A binder at this site on bacterial intracellular protease 1 faced a mixed chemical problem. Nonpolar side chains lay beside charged loops and backbone hydrogen-bonding groups, so oily and polar partners had to fit close together. The starting design was a 73-residue minibinder with two helices. All structures and verdicts on binding came from computation rather than measurement.

Target sequence: MKSKNQKILIFVADEYEDLELQYPKFRLKEAGKEVVIAGEKKETIYAGKHSYPCKADIAFDQVSVDEYAALVIPGGYAPDKLRKLPKVLEITQQFHKQKKLIAFICHAGWIPISAKIINGIKCTSYISIKDDMVNAGVKWVDEAVVVDQHFISSRSPDDLPKFCPAIIEYLSKKG

Starting binder: VILFHKRFLSDDPESRQFRRVMRKRILLHRERAEAEAAANGDDDDDDGGGEEAAEREFEAIYQAAKAEFDAQQ

## Candidate 1: D47→Q/F58→W

Binder D47 grazed target E43, while F58, on the second helix, rested against target I45, P53, C54 and K55. With these mutations, predicted association deteriorated. W58 touched only target Y52 and P53, and binder E51 lost its salt bridge to target K29. The larger ring may have fitted poorly. The starting design remained the incumbent, the best so far.

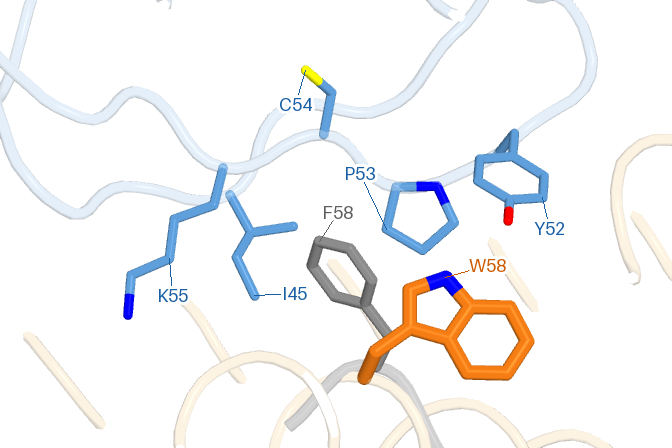
F58→W beside target I45, Y52 and P53–K55, with the old side chain gray, the new one orange and target residues blue. In every panel, a dashed line is a polar contact in that particular model; the text follows the consensus of the predictions, so the two can differ.

## Candidate 2: R19→K/F58→I

Binder R19, on the first helix, touched target H50 and made a backbone hydrogen bond with target S51; F58 covered the patch around target P53. The pair was predicted to make a better binder and became the incumbent. K19 added a hydrogen bond to H50, while I58 touched only P53. Binder L9 and I61 also reached target L19 and I45, respectively. Either mutation could have been responsible.

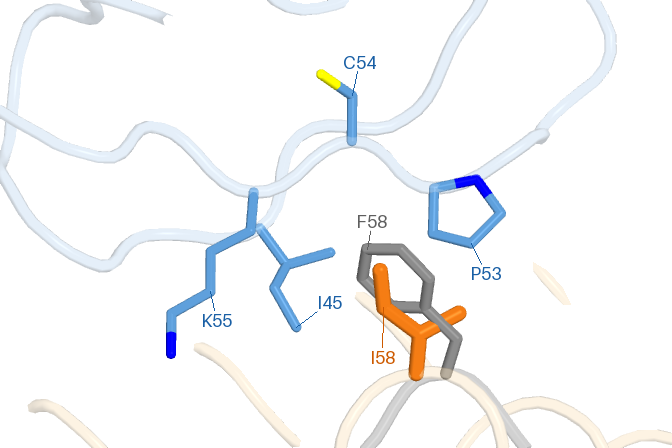
F58→I beside target I45 and P53–K55.

## Candidate 3: L28→E/D46→G

Neither binder position had a steady target contact. The mutant was expected to bind about as well as the incumbent, which stayed. Both new residues remained off the interface, and contacts gained and lost elsewhere perhaps balanced.

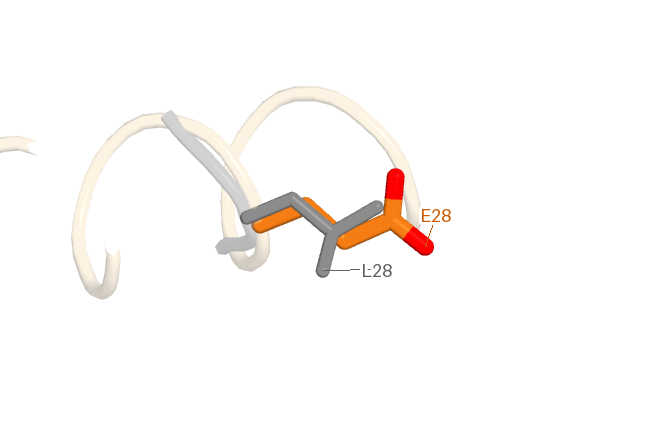
L28→E, with no target residue close enough to draw.

## Candidate 4: R30→A/E51→Q

Binder R30 paired with target D14, touched T44 and hydrogen-bonded to the I45 backbone. Binder E51 paired with target K29. Modelled binding fell sharply, leaving no reliable pose. Alanine and glutamine are uncharged, so the loss of either salt bridge, or both, was a plausible cause.

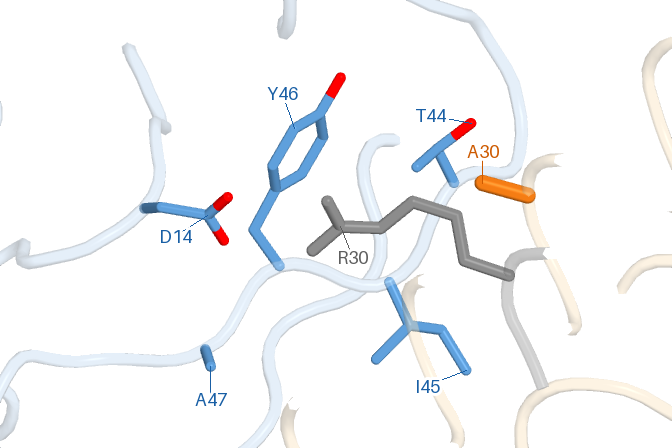
R30→A overlaid on the earlier pose, near target D14 and T44–A47.

## Candidate 5: L9→W/R30→F

Binder L9 touched target L19, and R30 held target D14. This pair was classed as strongly reducing predicted affinity, and the model could not place it confidently. Phenylalanine offers neither arginine's charge nor its hydrogen bonds, though the bulky tryptophan might also have interfered.

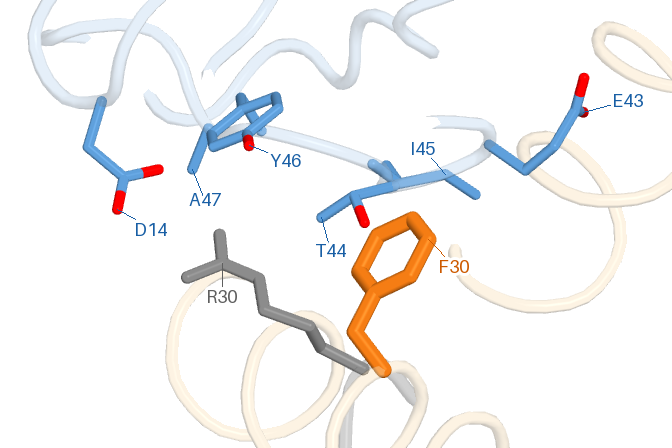
R30→F overlaid on the earlier pose, near target D14 and E43–A47.

## Candidate 6: D11→N/I58→V

Binder D11 brushed target H50, and I58 leaned on target P53. With both replaced, binding was expected to weaken. V58 still reached P53, N11 had no steady partner, and binder L3 gained contacts. These changes did not readily explain the decline.

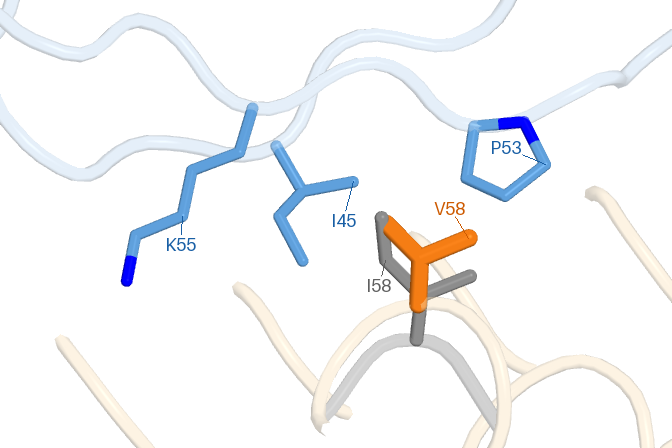
I58→V beside target I45, P53 and K55.

## Candidate 7: K19→A/E51→Q

Binder K19 engaged target H50 and S51, while E51 bridged to target K29. Predicted association deteriorated severely, with no trustworthy pose. Alanine cannot supply lysine's reach or side-chain hydrogen bond, but E51→Q, shared with candidate 4, was equally suspect.

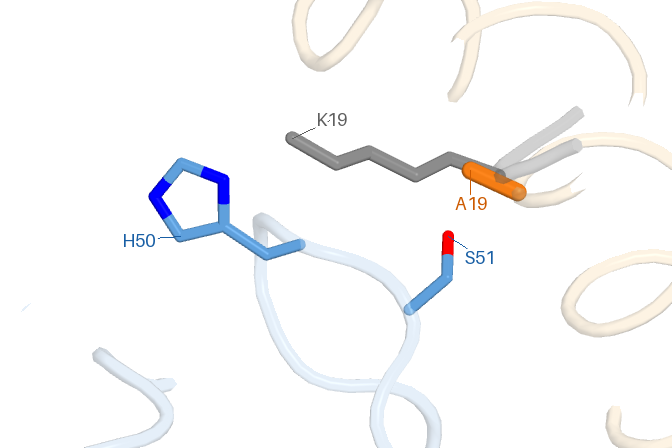
K19→A overlaid on the earlier pose, near target H50 and S51.

## Candidate 8: K19→Q/I58→M

Binder K19 hydrogen-bonded to target H50, and I58 touched target P53. Predicted binding was essentially unchanged, so the incumbent stayed. Q19 lost that bond but kept its packing and backbone bond, while M58 spread across target I45 and P53–K55. Either the H50 bond was dispensable or other contacts compensated.

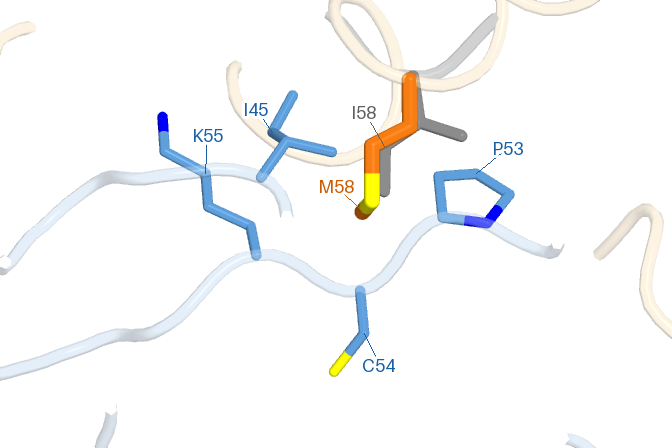
I58→M beside target I45 and P53–K55.

## Candidate 9: H5→D/D46→G

Both binder residues sat in loops without steady target partners. The mutant was expected to bind more avidly and became the incumbent. Neither replacement made a lasting contact. Binder L3 gained target F26 while I61 lost target I45, which left the improvement largely unexplained.

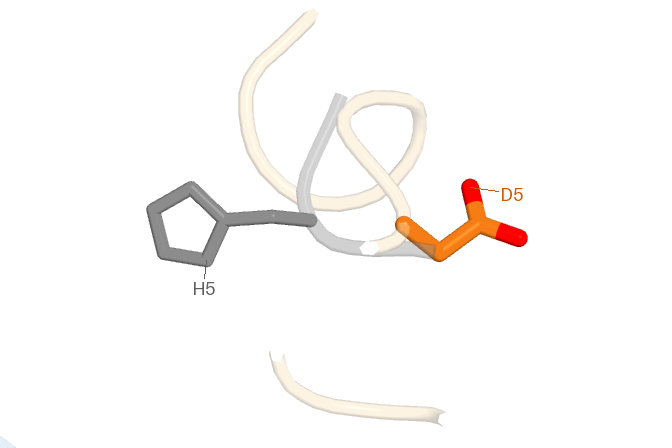
H5→D, with no target residue close enough to draw.

## Candidate 10: F8→M/E34→S

Binder F8 lay against target S51 and Y52, and E34 paired with target K41. Modelled binding moved downward. M8 kept both neighbors, but S34 had none, and binder M22 lost target S51. Losing the aromatic ring or the salt bridge could have accounted for it.

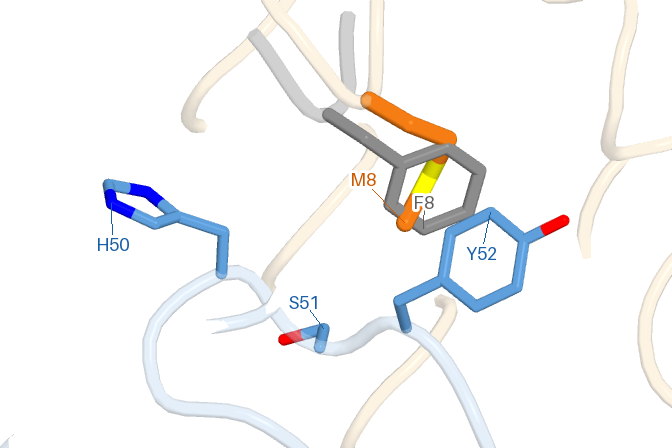
F8→M beside target H50, S51 and Y52.

## Candidate 11: L9→M/I26→K

Binder L9 touched target L19, while I26 nestled among target I45, A47 and P53. Predicted affinity was greatly reduced, and no dependable pose emerged. Putting a charge into that nonpolar patch seemed a likelier cause than the conservative methionine swap.

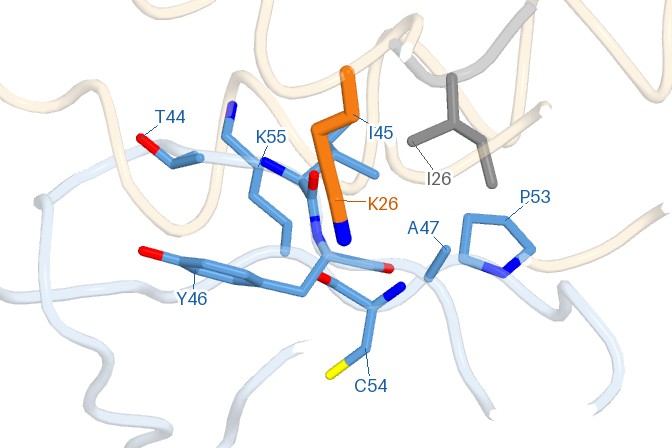
I26→K overlaid on the earlier pose, near target T44–A47 and P53–K55.

## Candidate 12: M22→Y/R23→M

Binder M22 rested on target S51 and P53. R23 paired with target E15 and hydrogen-bonded to S51 and the G48 backbone. Binding was expected to weaken drastically, and the pose was uncertain. Methionine could not replace that polar network, and tyrosine may have crowded its neighbors.

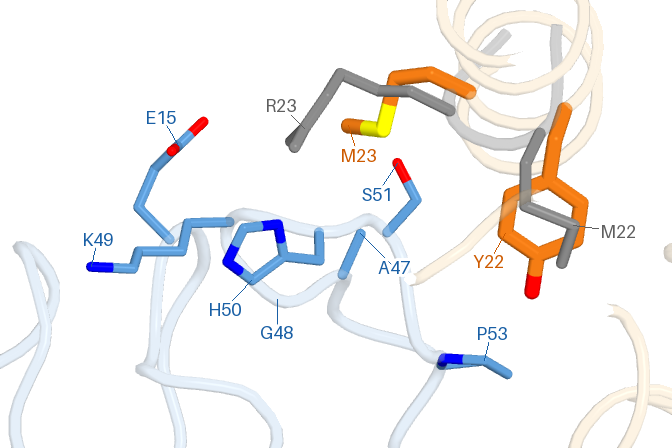
M22→Y/R23→M near target E15, A47–S51 and P53.

## Candidate 13: F8→L/R23→K

Binder F8 touched target S51 and Y52; R23 linked target E15, G48 and S51. Association deteriorated steeply in the model. K23 kept the E15 salt bridge and touched target A47 but lost both hydrogen bonds, while L8 retained only Y52. Charge alone apparently could not replace arginine's branched array of hydrogen-bond donors, although L8 may have shared the blame.

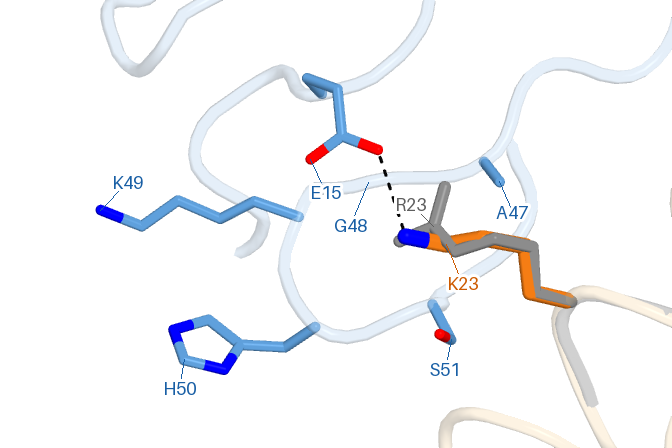
R23→K beside target E15 and A47–S51.

## Candidate 14: K19→S/M22→H

Binder K19 contacted target H50 and S51, and M22 covered target S51 and P53. The pair was predicted to make a far poorer binder, with no convincing placement. Serine may have been too short, or histidine too polar and rigid.

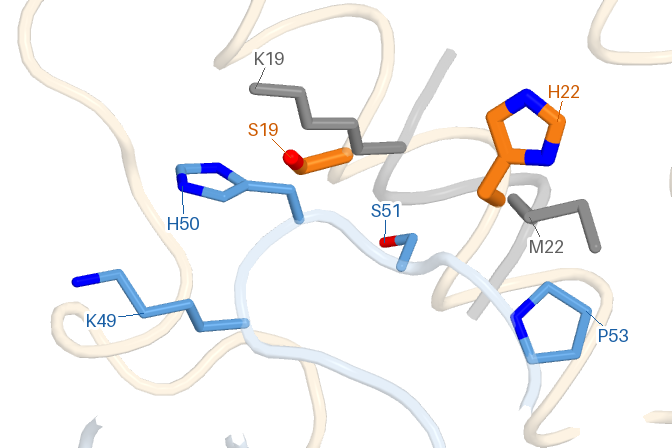
K19→S/M22→H near target K49–S51 and P53.

## Candidate 15: I2→P/E51→D

Binder I2 touched target Y52 and P53, while E51 paired with target K29. The mutant was expected to bind less avidly. P2 reached only Y52, and D51 kept the bridge but sat near target D57. Reduced packing or repulsion between the acids might have hurt.

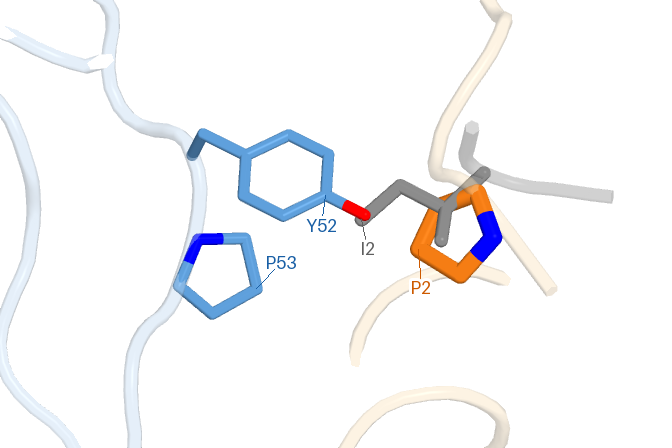
I2→P beside target Y52 and P53.

## Candidate 16: D11→S/I58→F

Binder D11 skimmed target H50, and I58 touched target P53. Computed binding declined. F58 regained its original contacts, S11 had no steady partner, and binder L3 lost target F26. Broader packing did not guarantee improvement, though, as in candidate 6, removing D11 confounded the comparison.

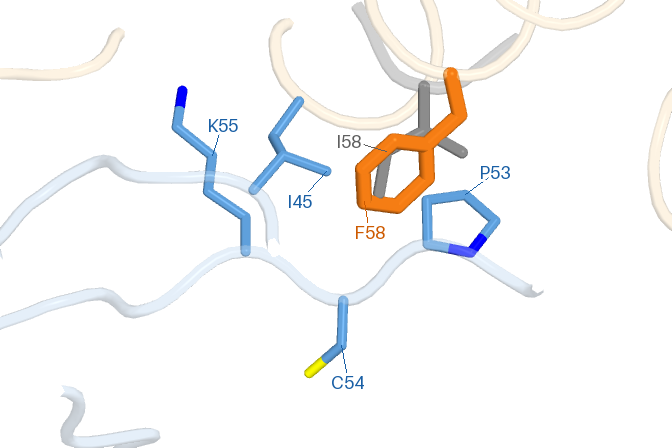
I58→F beside target I45 and P53–K55.

## Candidate 17: I26→Y/E51→Y

Binder I26 filled the patch of target I45, A47 and P53, and E51 bridged to target K29. The pair was classed as heavily reducing predicted affinity and had no credible pose. One tyrosine may have overfilled the patch, while the other removed a complementary charge.

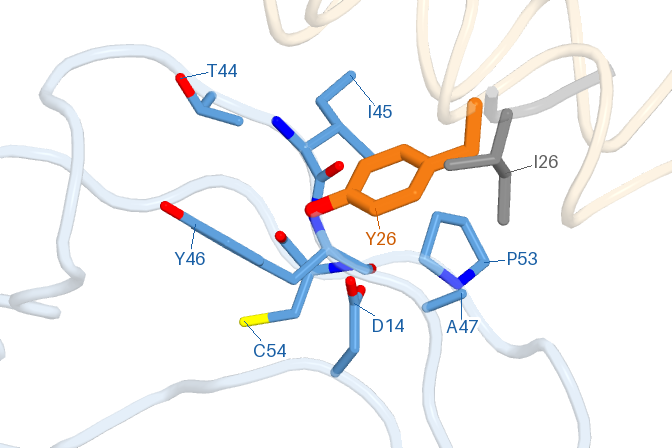
I26→Y overlaid on the earlier pose, near target D14, T44–A47, P53 and C54.

## Candidate 18: E34→Q/E51→D

Binder E34 and E51 paired with target K41 and K29, respectively. Binding was expected to hold roughly steady, and the incumbent stayed. Q34 only grazed K41, while D51 preserved its bridge. This suggested that the K41 bridge was expendable and a shorter acid could serve K29.

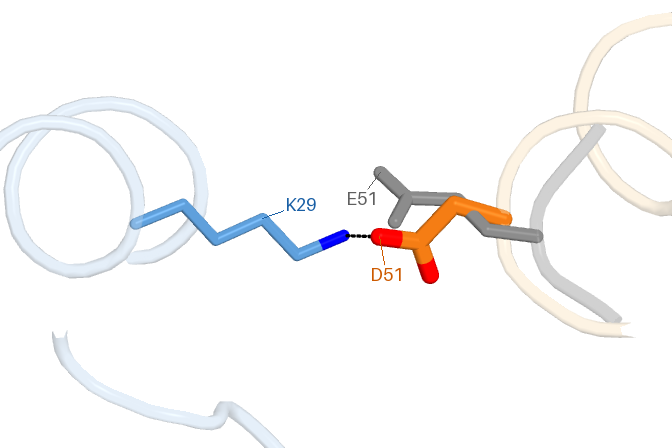
E51→D beside target K29.

## What the predictions favored

Candidate 9 was the best overall, carrying H5→D/R19→K/D46→G/F58→I. It was predicted to bind far better than the starting design, with a confidently modelled interface.

Final binder: VILFDKRFLSDDPESRQFKRVMRKRILLHRERAEAEAAANGDDDDGDGGGEEAAEREIEAIYQAAKAEFDAQQ

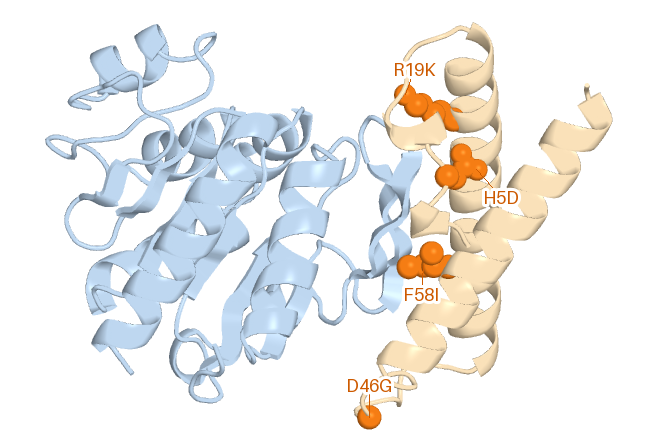
The final complex, with the target pale blue, the binder pale orange and side chains differing from the start as orange spheres.

Because mutations came in pairs, each positional preference remained an inference. The predictions favored a first helix combining polar anchors with nonpolar packing. Binder R23 and R30 each joined a target acid, E15 or D14, to a backbone hydrogen bond. Between them, compact I26 suited the target's I45, A47 and P53 patch, and flexible M22 lay over target S51 and P53. Binder position 19 took a long polar residue, lysine or glutamine, beside target H50.

On the second helix, the predictions favored an acid at position 51 facing target K29, and isoleucine or methionine at 58 against target P53. Near the binder's N-terminus, they favored keeping nonpolar I2 and F8 against target Y52. The choices to avoid were replacing either arginine, even with lysine at 23, putting charge or bulk at 26, placing rings at 22, trimming 19 to a small residue, and neutralizing 51.